# Substitutions in a minibinder against CheY

The target was the chemotaxis-family response regulator CheY from Oligoflexales.

Target sequence: MTEKKSLLIIDDEGDIAEILATLLEDEFECEYVVSGEEGLNKIQTNQYSAIITDLEMPDISGINIIKTVRENNDNIPIFISTGHDHAHPKVQTALSIGAQAALHKPFLDPDDLIATLKPHLG

Starting binder sequence: SKALRKAAKDLYRRAMREMVNLDKEEIRRRSRRIYAEYENPALKEFLKLIIRFLLIEAEERKRRQ

Computed backbone of the complex, before any changes:
């Protein structure tokens, strides 16, 4: 059996990050961190197949996570986790600067999370 | 285990179906009944996480109103 694809989850709400990791562990090897700064440090020092980042964190926004990763010529798939609907300007901005898709809280069906993630992870 | 992961996802689906749109007081009341239905410690701990998430979401909805 091949190794599971690795995901980094960045969300300042640790309970949400842990739920996401639990729901996704059948398909992915998940690690989560609870700040944007910790997220960027992990991205610099580790290899992940994808990133899930919350949009609104007190230290570093998800939009700034995307910008920083893309500025380093890194094409890693990035997904945003958000309570906003798809039409919200912050969601549209994130997609325009390089996010692959949005995962909309409260994540009503775990199978939808997997269906969104899998096509973009090689 | 595979069976435990399936049960955890089923518990999550049930919690979302039954409680995602409830206010905080109703979430606490309904979740106590649901909590009592499970004996497996891992499922009970996961339910506690789900409840905290639902309470956060209910507070976010109230704040946006």
């Amino acid at each position: 059996m091949t190794e599971k694809k690795s995901l980094l989850i960045i969300d300042d709400e640790g309970d949400i990050a842990e739920i996401l990791a639990t729901l996704l562990e059948d398909e992915f090897e998940c690690e989560y961190v609870v700040s944007g700064e910790e997220g960027l440090n992990k991205i610099q020092t580790n290899q992940y197949s994808a990133i899930i980042t919350d949009l609104e964190m007190p230290d570093i926004s998800g939009i700034n996570i995307i910008k920083t990763v893309r500025e380093n010529n890194d094409n890693i798939p990035i997904f945003i986790s958000t309570g906003h609907d798809h039409a919200h300007p912050k969601v549209q901005t994130a997609l325009s600067i390089g996010a692959q898709a949005a995962l909309h809280k409260p994540f009503l069906d775990p199978d939808d999370l997997i269906a969104t993630l899998k096509p973009h992870l090689g | 285990s595979k069976a435990l992961r399936k049960a955890a996802k089923d518990l999550y689906r049930r919690a979302m179906r039954e409680m995602v749109n409830l206010d905080k007081e109703e979430i606490r009341r309904r979740s106590r009944r649901i909590y009592a239905e499970y004996e497996n410690p891992a499922l009970k701990e996961f339910l506690k996480l789900i409840i905290r998430f639902l309470l956060i979401e209910a507070e976010e909805r109230k704040r946006r109103q």

All structures and changes in binding described here came from prediction, not experiment.

1. The starting design, the first template, received Y12K in helix 1 and L49D in helix 3. Predicted affinity fell sharply, and the variant could not be placed reliably. Y12 had lain against the target's I19, L23, F107 and P110 and hydrogen-bonded to its backbone at P106 and F107, while L49 had touched target D15, E18 and I19. Losing the ring or putting an acid beside acids could each have been costly.

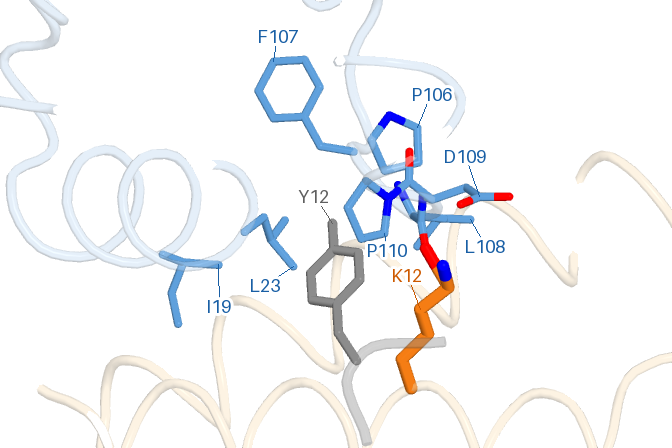
Y12K, with the old side chain gray, the new one orange, and target residues including I19, L23, P106, F107 and P110 blue. Each close-up shows one of several predicted models, with close polar atoms joined by dashes; some don't hold up in repeat predictions, and the text doesn't count them.

2. With L49V and I51E, both in helix 3, the binder was predicted to bind better. Valine kept leucine's contacts with target D15, E18 and I19, and position 51 had no persistent partner on the target before or after, so the contacts did not explain the gain. This variant became the template.

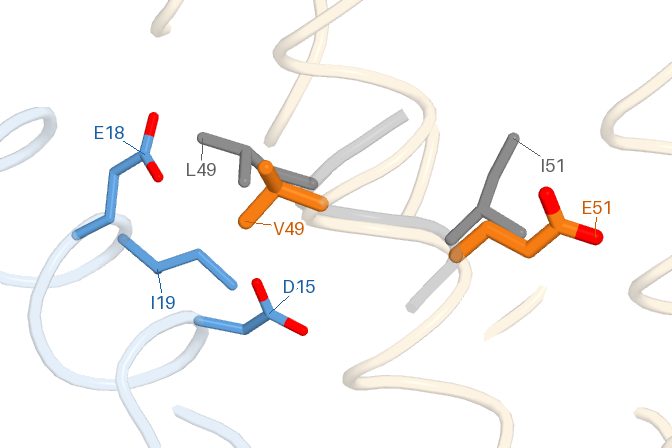
L49V and I51E, with target D15, E18 and I19.

3. F46I and V49I in helix 3 had a strongly negative predicted effect. F46 had rested on target I19 and T22, but isoleucine there made no lasting contact, and binder Y12 lost its hydrogen bond to target P106. Since I49 kept valine's partners, the missing ring seemed the likelier cause.

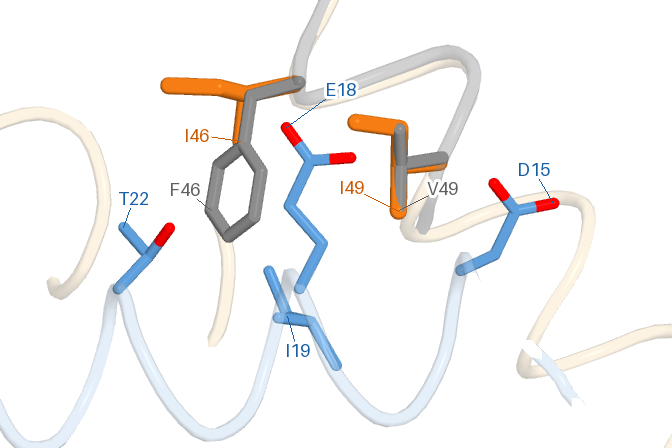
V49I and F46I, with target D15, E18, I19 and T22.

4. R52K and R64K, further along helix 3, were predicted to weaken binding. R52 had formed a salt bridge with target D15, which the shorter lysine scarcely reached. Either residue at 64 only grazed target G83, which pointed to the lost bridge.

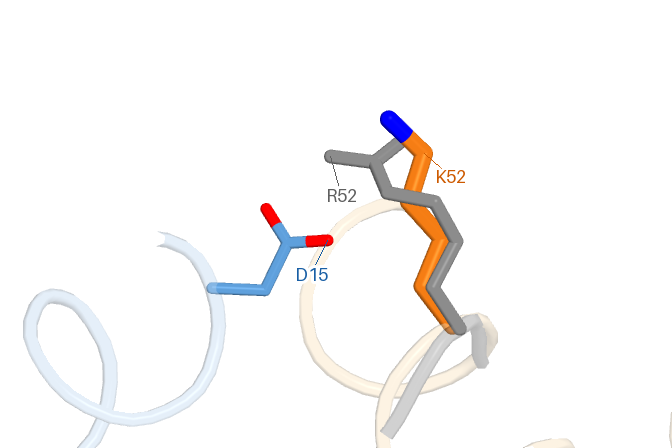
R52K, with target D15.

5. Combining Y12F with F46H gave a variant predicted to bind much worse. F12 still occupied the target's hydrophobic patch but, lacking the hydroxyl, made no hydrogen bonds to the P106 and F107 backbone. H46 kept target T22 and lost I19. Either loss could have mattered.

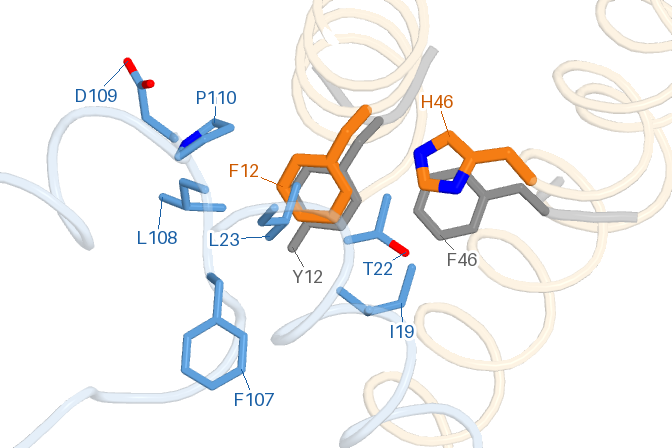
Y12F and F46H, with target residues including I19, T22, L23, F107 and P110.

6. R5K and Y12V in helix 1 lowered predicted affinity greatly, leaving no trustworthy model of the complex. In the template, R5 touched target E25 and formed a salt bridge with D26. Lysine preserved that charge, whereas valine had neither tyrosine's reach nor its hydroxyl, making position 12 the stronger suspect.

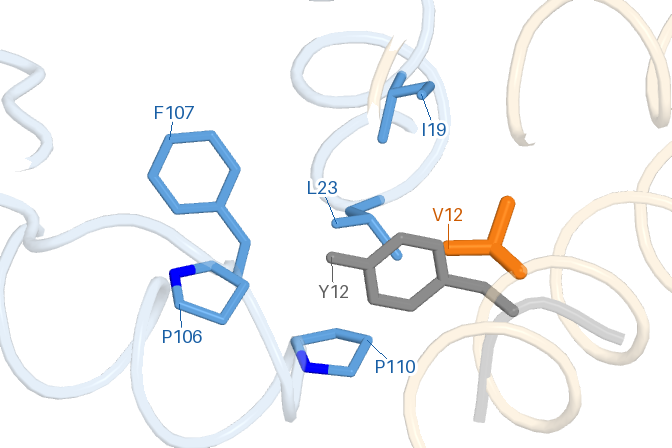
Y12V, with target I19, L23, P106, F107 and P110.

7. For F46Y with V49I, the predicted effect was large and negative. Y46 stayed on target T22 but left I19, while I49 kept target D15 and I19 but left E18. Both substitutions were chemically modest, and their contributions could not be separated here.

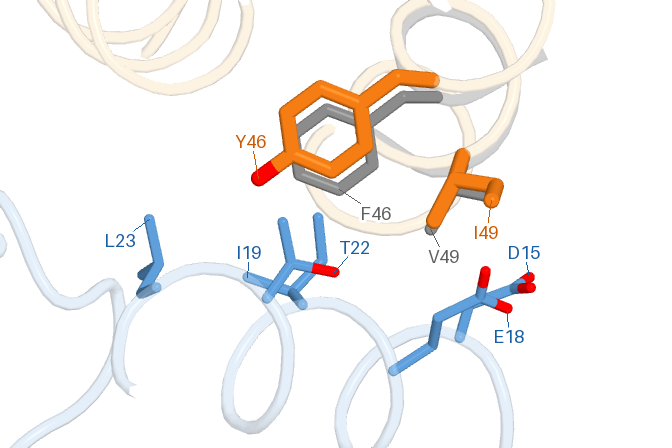
V49I and F46Y, with target D15, E18, I19, T22 and L23.

8. Y12M and F53L were predicted to weaken binding severely, and no dependable binding arrangement emerged. F53, in helix 3, had covered target I16, I19 and P106, next to the patch under binder Y12. The pair thus removed neighbouring aromatic rings along with tyrosine's hydrogen bonds.

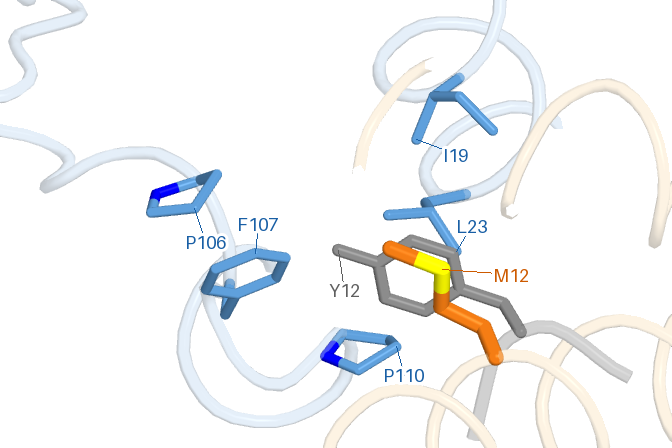
Y12M, with target I19, L23, P106, F107 and P110.

9. The variant carrying R5E and R52S was predicted to bind worse. E5 lost the salt bridge to target D26 and brought a negative charge close to target E25. S52 offered target D15 a hydrogen bond in place of a salt bridge. Both substitutions plausibly made a poorer match to this acidic helix.

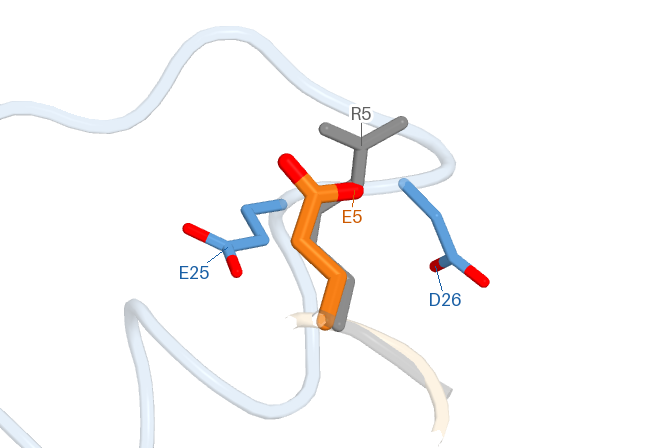
R5E, with target E25 and D26.

10. When Y12M was paired with R64N, predicted affinity fell steeply, and the binder's placement became uncertain. R64 had only brushed target G83, so the loss of tyrosine's packing and backbone hydrogen bonds was the more natural explanation.

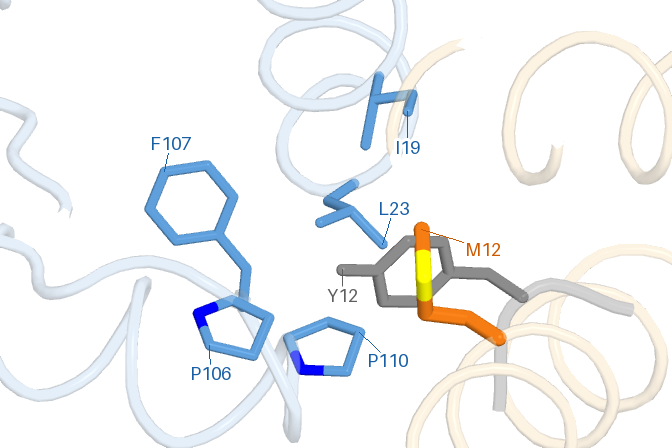
Y12M, with target I19, L23, P106, F107 and P110.

11. R32K, alone in helix 2, left predicted binding essentially unchanged. Neither side chain engaged the target consistently, and the charge was conserved. The template kept R32.

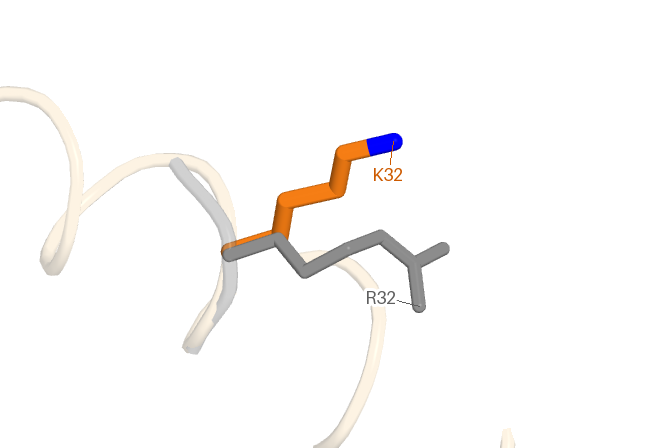
R32K, with no target residue near enough to be drawn.

12. F46H together with V49M had a negative predicted effect. Histidine only skimmed target I19 and T22, where phenylalanine had packed, and M49 kept target E18 and I19 but lost D15. Contacts also shifted elsewhere: binder I56 reached target I16, and binder R13 traded packing on target P110 for a salt bridge with D109. These gains apparently did not offset the losses.

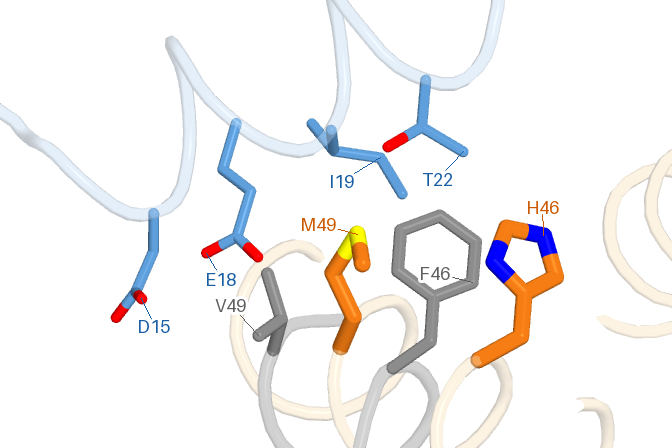
V49M and F46H, with target D15, E18, I19 and T22.

13. With R5K and Y12D, the binder was predicted to bind far worse, and its position on the target was unresolved. A short, charged aspartate was probably a poor replacement for a ring lying on the target's nonpolar I19, L23 and P110, though R5K may have contributed.

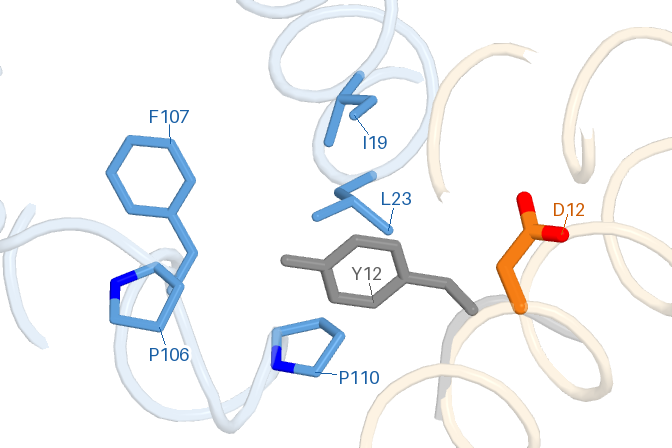
Y12D, with the variant laid onto the template's pose beside target I19, L23, P106, F107 and P110.

14. V49K alone raised predicted affinity. Lysine retained the packing against target D15, E18 and I19 and added salt bridges to both acids. Its hydrocarbon stem seemed to do valine's job while its amino group matched the charge beside the hydrophobic patch. This variant became the template.

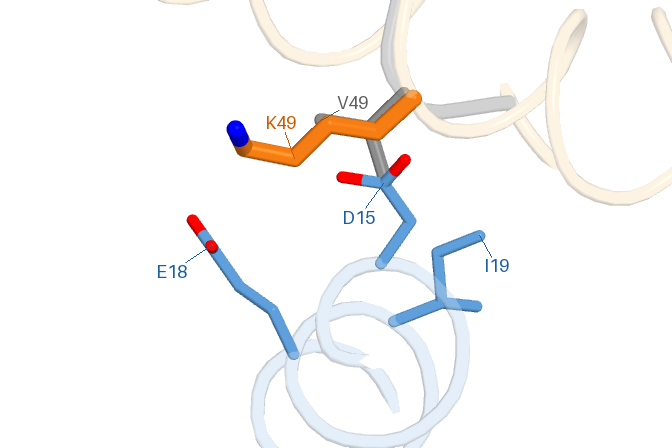
V49K, with target D15, E18 and I19.

15. F53L on its own made little difference to predicted binding. Leucine kept target I16, I19, K105 and P106, losing only F107. Meanwhile, binder M16 reached target P106, and binder R52 moved its salt bridge from target D15 to E13. This tolerance suggested that Y12M had done most of the damage in variant 8. The template kept F53.

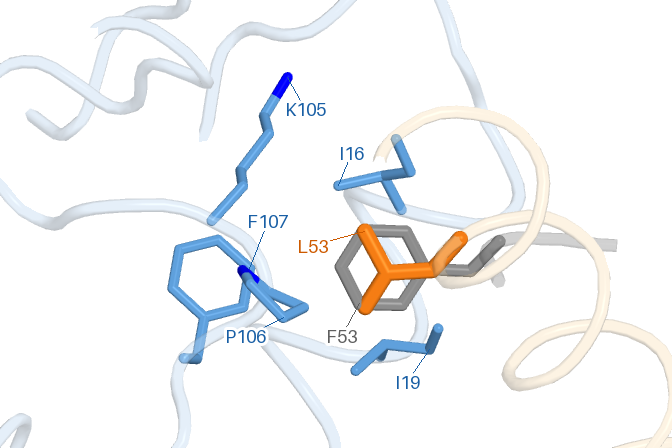
F53L, with target I16, I19, K105, P106 and F107.

16. V20R, in the loop after helix 1, and F46H were predicted to weaken binding greatly. R20 kept target L108 but lost P106, and H46 lost target I19. The hydrogen bond from binder Y12 to target P106 also disappeared, as did the salt bridge from binder K49 to target D15, so the disturbance seemed to spread beyond the substituted sites.

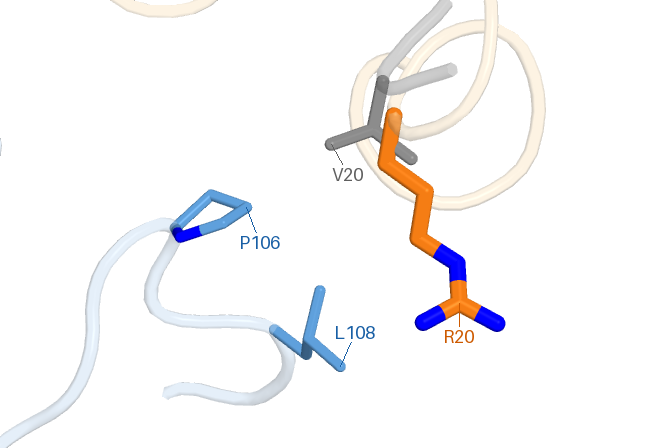
V20R, with target P106 and L108.

17. With F46Y alone, predicted affinity fell. Tyrosine still lay on target I19 and T22, but binder K49 lost its bridge to target D15 and binder R13 came off target P110. The local contacts did not explain the decline, although the hydroxyl may have been awkward to accommodate. The larger fall in variant 7 hinted at an added cost from V49I, albeit on a different template.

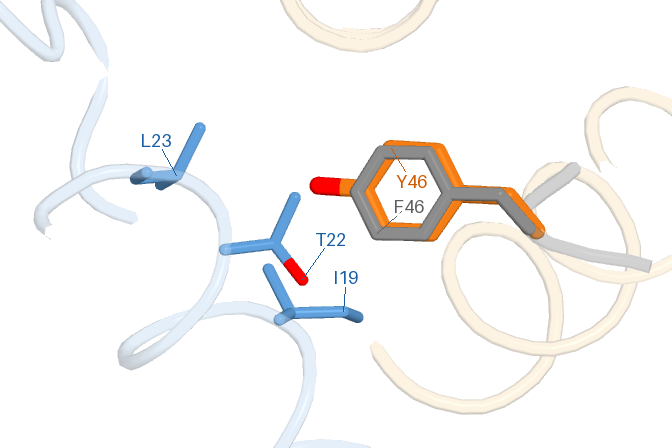
F46Y, with target I19, T22 and L23.

18. The predicted effect of K9Y in helix 1 and I50L in helix 3 was negative. Y9 kept target L23, reached P110 and hydrogen-bonded to D111, while L50 settled more firmly on target I19. However, the salt bridges from binder positions 9 and 49 to target D26 and D15, respectively, were lost. Those charge pairs may have been worth more than the added contacts.

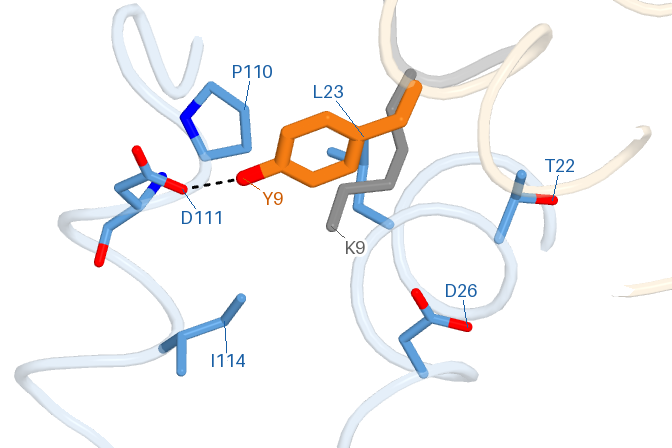
K9Y, with target residues including L23, D26, P110 and D111.

19. E57D in helix 3 was predicted to bind about as well as the template. Glutamate had only glanced off target K105 and P106, and aspartate's packing against P106 brought no evident benefit. The substitution was not carried forward.

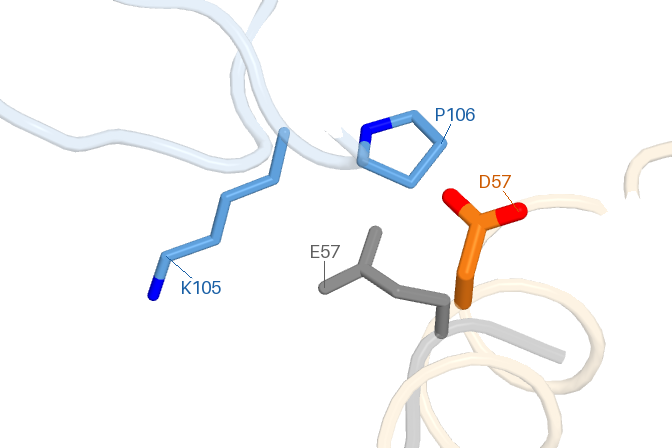
E57D, with target K105 and P106.

The best design was variant 14, which differed from the start by L49K and I51E and was predicted to bind far better than the starting design.

Final binder sequence: SKALRKAAKDLYRRAMREMVNLDKEEIRRRSRRIYAEYENPALKEFLKKIERFLLIEAEERKRRQ

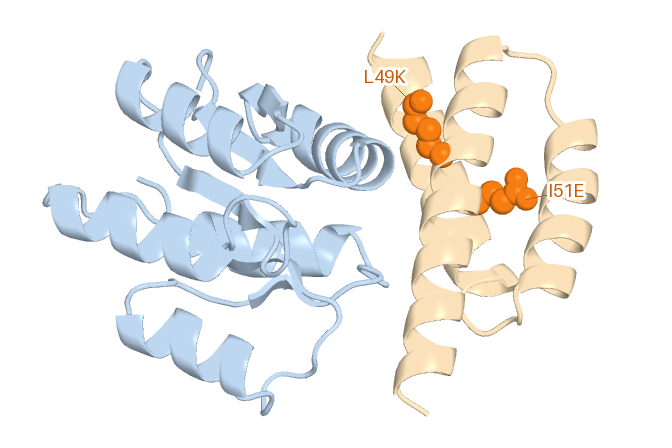
The final complex, with the target pale blue, the binder pale orange, and the side chains from L49K and I51E as orange spheres.

Taken together, the predictions favored a binder that covered the target's hydrophobic patch around I19 and met the surrounding acids with positive charge. At binder position 12 they favored tyrosine, which supplied both ring packing and hydrogen bonds to the target backbone. Every variant lacking it was predicted to bind far worse, although each carried a second substitution. Position 46 did best with phenylalanine, and even tyrosine lowered predicted affinity. Position 53 accepted either phenylalanine or leucine, and the binder's M16 and V20 added nonpolar cover on the target loop around L108.

Around that core, the clearest predicted gain came from lysine at binder position 49, pairing with target D15 and E18. Paired substitutions also supported keeping the binder's R5 and K9 near target D26, and its R52 near target D15. Conservative changes at binder positions 32 and 57 were neutral, and I51E was never assessed alone. The predictions argued against replacing Y12 or F46, placing acids opposite the target's acidic helix, or giving up salt bridges for extra packing.